# Side-chain replacements in a nanobody against restriction endonuclease subunit S

The target, from a bacterial restriction endonuclease subunit S: MQFNKIKLKDIADINMGQSPSGNSYNNNGRGIPFLQGNKTFGFLYPTIDTWTTEPKKIGKKNSVLMSVRAPVGDLNIANKDICIGRGLCSIEMKNGNNQYLYYLLKNSIKKIKMKSTGTVFESINRKELENIEILDFDKSQQKKISKVLFDIDKKIELNIQTNDNLLYNVA

The starting nanobody: QVQLQESGGGLVQAGGSLRLSCAASGSIVSSYSTTWYRQAPGKQREWVATMQKKGKPFYASSVEGRFTLSRDNAKNTVYLQMNSLKPEDTAVYYCNLVRGKTDYWGQGTQVTVSS

A model of the two together, with the target as the first chain:
């Protein structure tokens, strides 16, 4: 068998965000980078326009960031330690392969949205996230899958950052 | 008028330890959040660790488990204990005190870790 059905909580640790006090926010680089939600998500990595001096919850560098309030299921990779507000969670693979986790969640996004409570796509709570059914491959296959996809996405990210001269190469 | 003095930097071999001090005058250090930053040549300043007025300290993932914040109220000083130092820890370390919109910076102390 190439894969097993398991729950997200079986392979990953989920850290639900918690917003700092509004008076601790600044645009001057004081404290730690802060993301309330997905506003400044990029192709792979967010940009930072806000900082906080009173962090409550931190998404570690290389963790997968996911929006948990409208819209649910947008994904980015933390390119630094980032304080995460109530619109986000950070997710880390227990085995450390967060690159695989990123693509696993990207492929499961429809299932995540179908688990939302209330009106469709407004929010997802910790319990719903923990119980998402996922396909799990063995460690060797995880590495092969994540390496291929990440190498492609890194080339796309580089082209976005460099210039228009590469537009036809990425289409 | 609050003045900050960092000290405790220097040259150390990889695997060694240093303790940085941030001593304040003109105000009580425990009434502020204290943040350590570092800046290596040609790089942007990066967050290292924060000690809030109350609650647990937070550490950057690059230093967690190796660096420890503490405060000595009698000496009005915040310390950064740096263990298991690596060459990539080489930087000027800055202490920053923050309370609301008020903040104060020290002049920095050089840490150099040789391989």
């Amino acid at each position: 068998m190439q894969f097993n059905k398991i729950k997200l909580k079986d392979i990953a640790d989920i850290n639900m965000g918690q917003s700092p006090s509004g008076n601790s926010y600044n645009n001057n680089g004081r404290g730690i980078p802060f993301l309330q939600g997905n506003k400044t998500f990029g192709f792979l990595y967010p940009t930072i326009d806000t900082w906080t001096t009173e962090p409550k919850k931190i998404g570690k560098k290389n963790s997968v960031l996911m929006s948990v309030r409208a819209p649910v299921g947008d994904l980015n990779i933390a390119n630094k330690d980032i304080c995460i507000g109530r619109g986000l969670c950070s997710i880390e693979m227990k085995n450390g392969n967060n690159q695989y986790l990123y693509y696993l969640l990207k492929n499961s996004i429809k299932k995540i949205k179908m688990k939302s409570t209330g009106t469709v796509f407004e929010s997802i709570n910790r319990k719903e996230l923990e119980n998402i059914e996922i396909l799990d491959f063995d460690k060797s296959q995880q590495k092969k899958i994540s390496k291929v996809l990440f190498d492609i996405d890194k080339k796309i990210e580089l082209n976005i950052q460099t210039n228009d001269n590469l537009l036809y190469n990425v289409a | 008028q609050v003045q900050l003095q960092e000290s405790g930097g220097g040259l150390v071999q990889a695997g060694g330890s240093l303790r940085l001090s941030c001593a304040a005058s003109g105000s009580i250090v425990s009434s502020y959040s204290t943040t350590w930053y570092r800046q290596a040549p040609g790089k942007q300043r990066e967050w290292v660790a924060t000690m809030q007025k109350k609650g647990k300290p937070f550490y950057a993932s690059s230093v967690e488990g190796r660096f420890t914040l503490s405060r000595d109220n009698a000496k009005n000083t915040v310390y950064l204990q740096m263990n298991s130092l690596k060459p990539e820890d080489t930087a000027v370390y800055y202490c920053n005190l923050v309370r609301g919109k008020t903040d104060y910076w020290g002049q920095g102390t050089q840490v150099t870790v040789s391989s």

All structures and binding outcomes here are computed predictions, not measurements. Residues are numbered sequentially along each chain, without an antibody numbering scheme.

The target site is mostly loops, comprising G29 to I32, T53 to K56, I58, K60, K61 and D81. The nanobody reaches it through Q52 and F58 in CDR2, V98 and D103 in CDR3, and the framework residues Y37, W47, S61 and E64. Each variant is made from the running best, initially this starting design.

## Q52R

Binder Q52, in CDR2, hydrogen-bonds to the backbone of target P55. With arginine here, the variant is predicted to associate more readily than the starting design.

R52 keeps that bond and lies against target E54 and P55. Binder S33 and Y37 gain hydrogen bonds to target E54 and the G29 backbone, respectively, and binder V98 meets target R30. The broader contact probably explains the gain, and Q52R is carried forward.

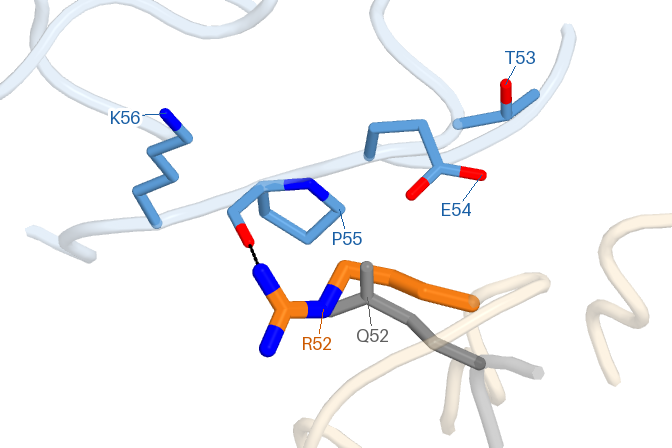
Q52R near target T53, E54, P55 and K56, with the old side chain gray, the new one orange and target residues blue. These views use one predicted model apiece and draw its polar contacts as dashes; some don't hold up in repeat predictions, and the text doesn't count them.

## R52T

Threonine next replaces the arginine that touches target E54 and P55. In the model, R52T seems highly favorable to binding.

T52 touches only E54, giving up the backbone hydrogen bond. A short side chain may fit this loop with less loss of freedom, but the contacts alone do not explain so large a gain. This variant becomes the running best.

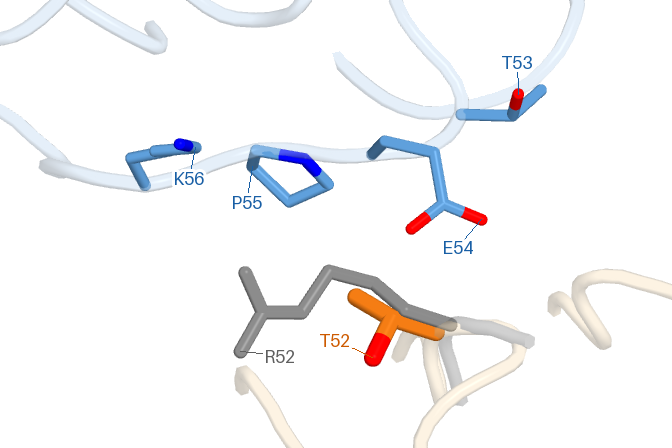
R52T beside target T53, E54, P55 and K56.

## N96K

Consider N96K, at a CDR3 position that only grazes target R30. Relative to the running best, predicted affinity is greatly lowered.

Lysine also grazes R30, and the backbone of binder G100 gains a hydrogen bond to it. However, binder S33 loses its packing against target T53 and its bond to E54, and binder Y37 loses its bond to target G29. A positive charge near arginine may shift the interface. N96 stays.

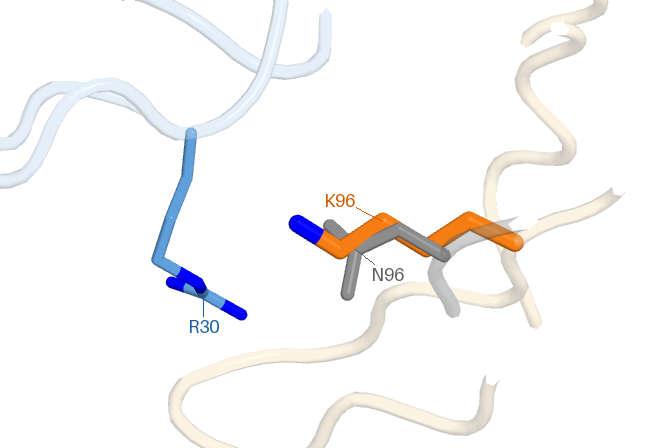
N96K beside target R30.

## F58M

Binder F58, in CDR2, rests against target P55, K56 and I58. With methionine in its place, the modelled grip is far looser than before.

M58 touches the same three residues, so the difference probably lies in the quality of packing: a flat, rigid ring may cover proline and neighboring aliphatic groups better than a flexible chain. F58 is kept.

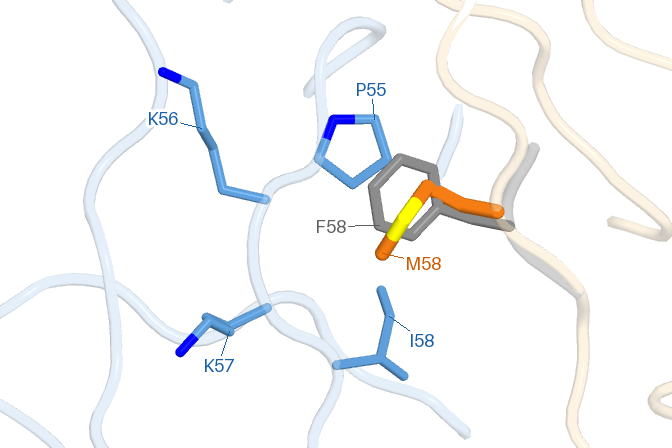
F58M with target P55, K56, K57 and I58.

## F58E

Glutamate now replaces the same ring over target P55, K56 and I58. In this model, F58E appears to leave the nanobody much worse at binding.

No reliable bound arrangement emerges, so new contacts cannot be described. Plausibly, a charged group is costly to bury against this largely nonpolar patch. The replacement is dropped.

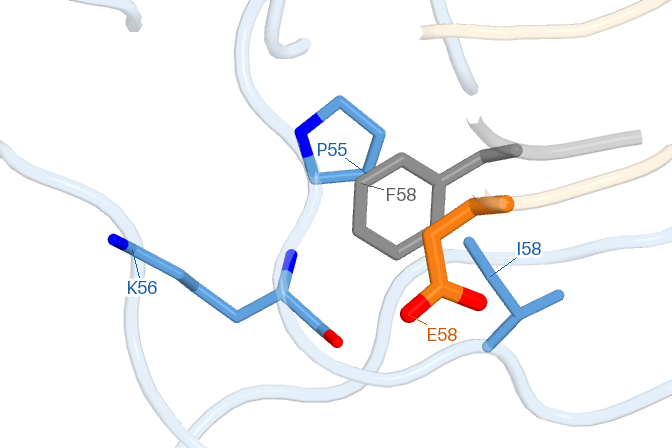
F58E with target P55, K56 and I58.

## T50S

Binder T50, in CDR2, lightly brushes target G31, T53 and P55. The serine variant is predicted to associate about as readily as the running best.

S50 makes no persistent target contact, suggesting that threonine's marginal contacts contribute little. T50 remains.

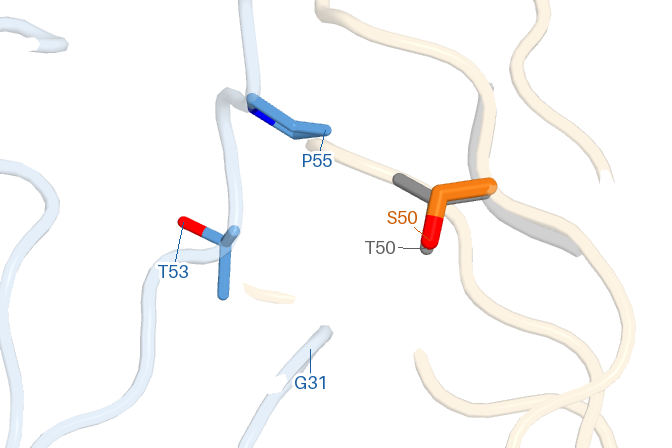
T50S with target G31, T53 and P55.

## S33G

Binder S33, in CDR1, sits against target T53 and hydrogen-bonds to both its backbone and target E54. Glycine, when placed here, seems strongly unfavorable to predicted binding.

G33 has no lasting contact with the target, and binder S61 loses its packing against target K60. Removal of the hydroxyl is a likely cause, perhaps compounded by glycine's flexibility. S33 is retained.

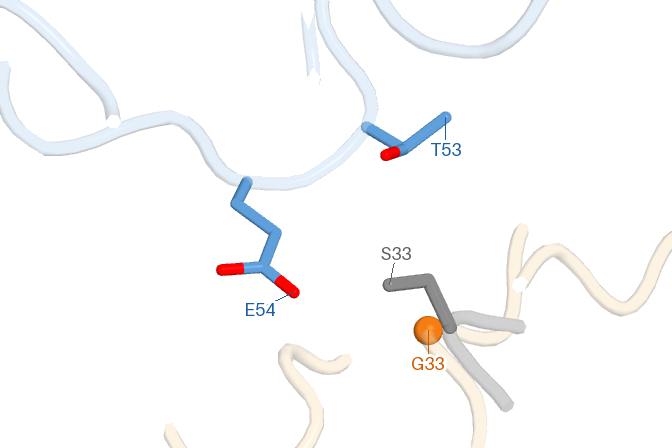
S33G beside target T53 and E54.

## K53T

Consider K53T in CDR2, where the binder's lysine hydrogen-bonds to target E54 through its backbone. Computed affinity is neither appreciably raised nor lowered.

The new threonine keeps that bond and adds packing and another hydrogen bond to E54, while binder T35 settles against target G31. Binder S33, however, loses both its hydrogen bonds to the target. Gains and losses may cancel, and the running best keeps K53.

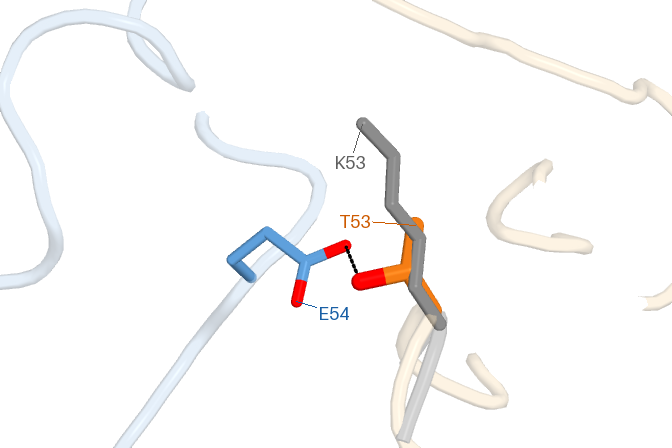
Binder replacement K53T beside target E54.

## S33T

S33T adds a methyl group to the serine that bonds to target E54 and the target T53 backbone. The variant's predicted grip is looser than that of the running best.

T33 preserves the contacts with target T53 but not the bond to E54, and binder T52 and K53 lose their E54 contacts too. The added branch may crowd this junction. Serine stays.

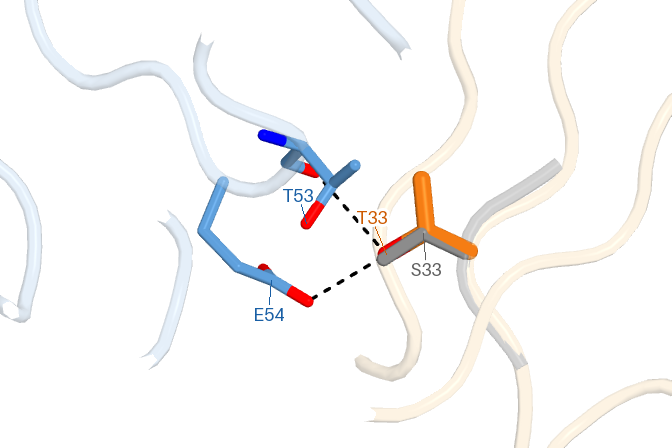
S33T beside target T53 and E54.

## I28T

Binder I28, in CDR1, has no consistent contact with the target. In this model, threonine appears to leave the nanobody essentially no better or worse at binding.

T28 likewise stays clear of the target, which probably explains why its greater polarity matters little. The replacement is not adopted.

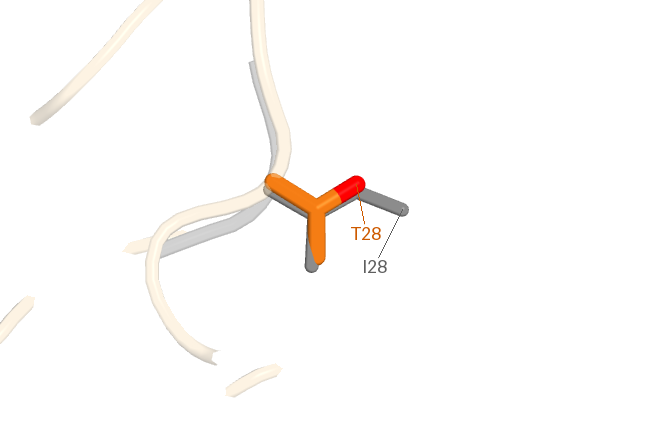
I28T, with no target residue near enough to be drawn.

## T35P

Binder T35, in CDR1, makes only glancing contact with target G31. The proline variant is expected to associate less readily than the running best.

P35 packs against G31, and binder K53 against target E54, but binder Y37 loses its bond to the target G29 backbone. Proline lacks an amide hydrogen and restricts the chain, so it may disturb the segment carrying Y37. T35 is kept.

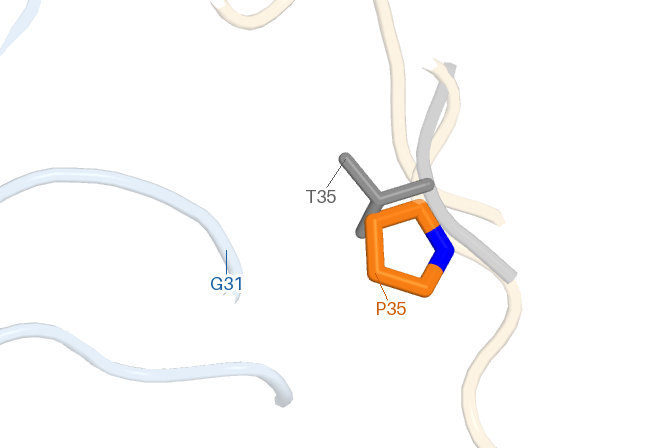
T35P beside target G31.

## T35S

T35S removes a methyl group from the same threonine at the edge of target G31. In the running best, this seems very unfavorable to modelled binding.

S35 still skims G31, while binder S61 loses its packing against target K60. These small changes do not readily explain the result, though threonine's branched shape may support the local fold in a way neither serine nor proline does. T35 again stays.

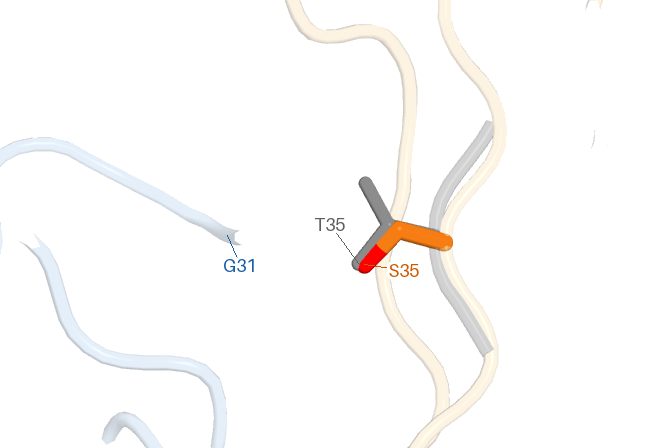
T35S beside target G31.

## N96V

Consider N96V, which puts a nonpolar branch where asparagine just reaches target R30. Relative to the running best, predicted affinity falls sharply.

V96 has no stable target contact. Binder W105 parts from target R30 and, as with lysine, binder G100 gains a backbone bond to R30 while binder S33 loses its bond to target E54. Charge cannot explain both variants, so asparagine may instead help shape CDR3. It is retained.

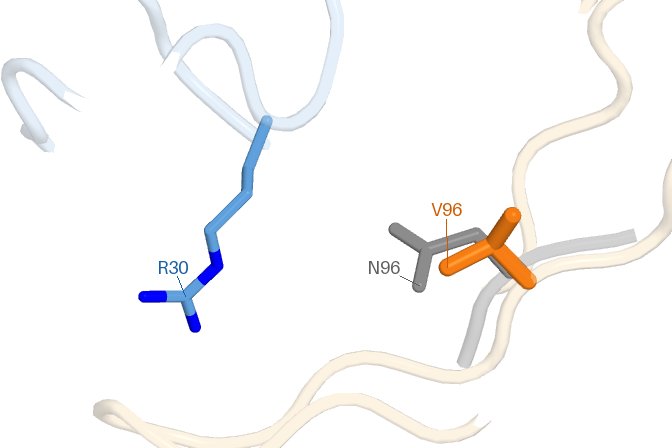
N96V beside target R30.

## D103A

Binder D103, in CDR3, lies against target R30 and forms a salt bridge with it. The alanine variant's computed grip is looser than before.

A103 still touches R30 but cannot pair with its charge, and binder W105 loses contact with it. A new hydrogen bond from the binder K101 backbone to R30 apparently does not compensate. D103 remains.

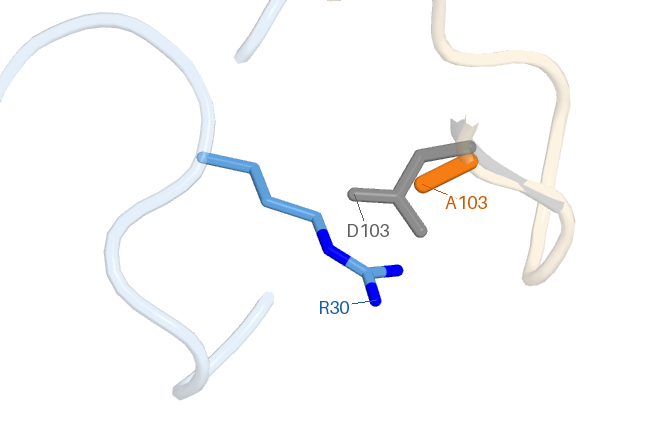
D103A beside target R30.

## D103W

D103W exchanges the same salt-bridge partner of target R30 for a large aromatic residue. In this model, the nanobody appears far worse at binding.

W103 packs against R30 without a salt bridge, and binder S33 loses its bond to target E54. Tryptophan can stack with arginine, but here its bulk may add to the cost of the missing charge. Aspartate is kept.

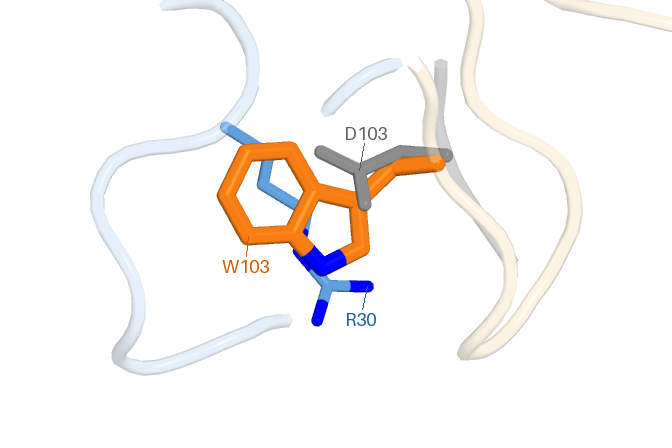
D103W beside target R30.

## S33F

S33F puts a phenyl ring in place of the hydroxyl of the serine that engages target T53 and E54. This variant is predicted to associate much less readily than the running best.

F33 touches target T53 but makes neither hydrogen bond. Binder T52 and K53 lose target E54, and binder Y37 loses its bond to target G29, although the binder K101 backbone gains one to target R30. The ring probably pushes its neighbors out of position, and it is not carried forward.

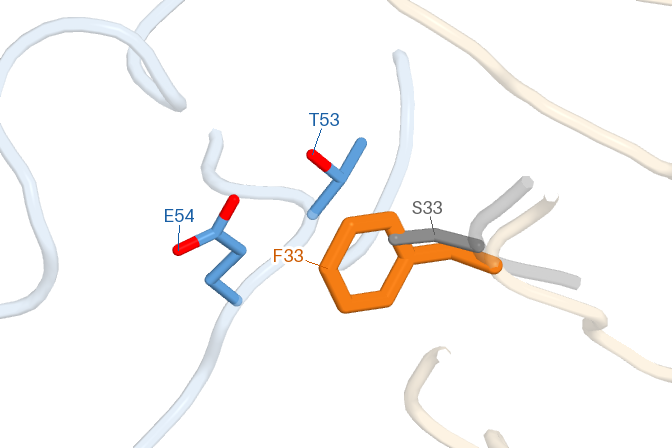
S33F beside target T53 and E54.

## The final design and the target's preferences

The overall best is the R52T variant, which differs from the start only by Q52T and is predicted to bind far better, with a confidently modelled interface.

Its sequence: QVQLQESGGGLVQAGGSLRLSCAASGSIVSSYSTTWYRQAPGKQREWVATMTKKGKPFYASSVEGRFTLSRDNAKNTVYLQMNSLKPEDTAVYYCNLVRGKTDYWGQGTQVTVSS

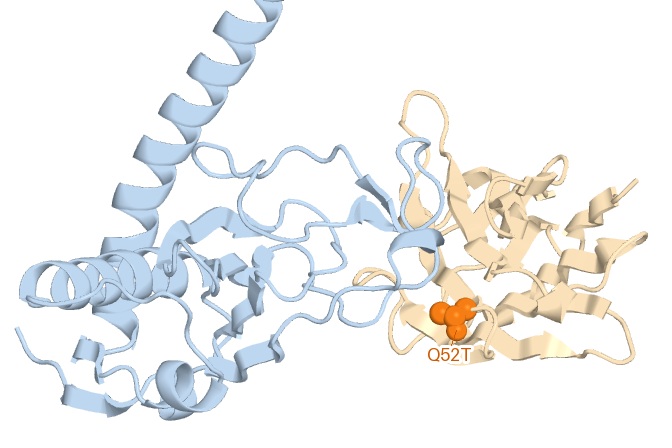
The final complex, with the target pale blue, the binder pale orange and the Q52T side chain as orange spheres.

The predictions favor small polar side chains facing target T53 and E54: serine at binder position 33, and threonine over arginine or glutamine at 52. They favor an aromatic ring at binder 58, over target P55, K56 and I58, and a negative charge at binder 103 to pair with target R30, which binder V98 and W105 also touch. Framework residues Y37, W47, S61 and E64 extend the interface to target G29, G31, I32, K60 and D81, though no variant tests them.

On the binder, T35 and N96 are best kept despite their faint contacts, whereas I28T, T50S and K53T make little predicted difference. The predictions argue against removing or enlarging the side chain at 33, trading the ring at 58 for a flexible or charged chain, and giving up the salt bridge at 103.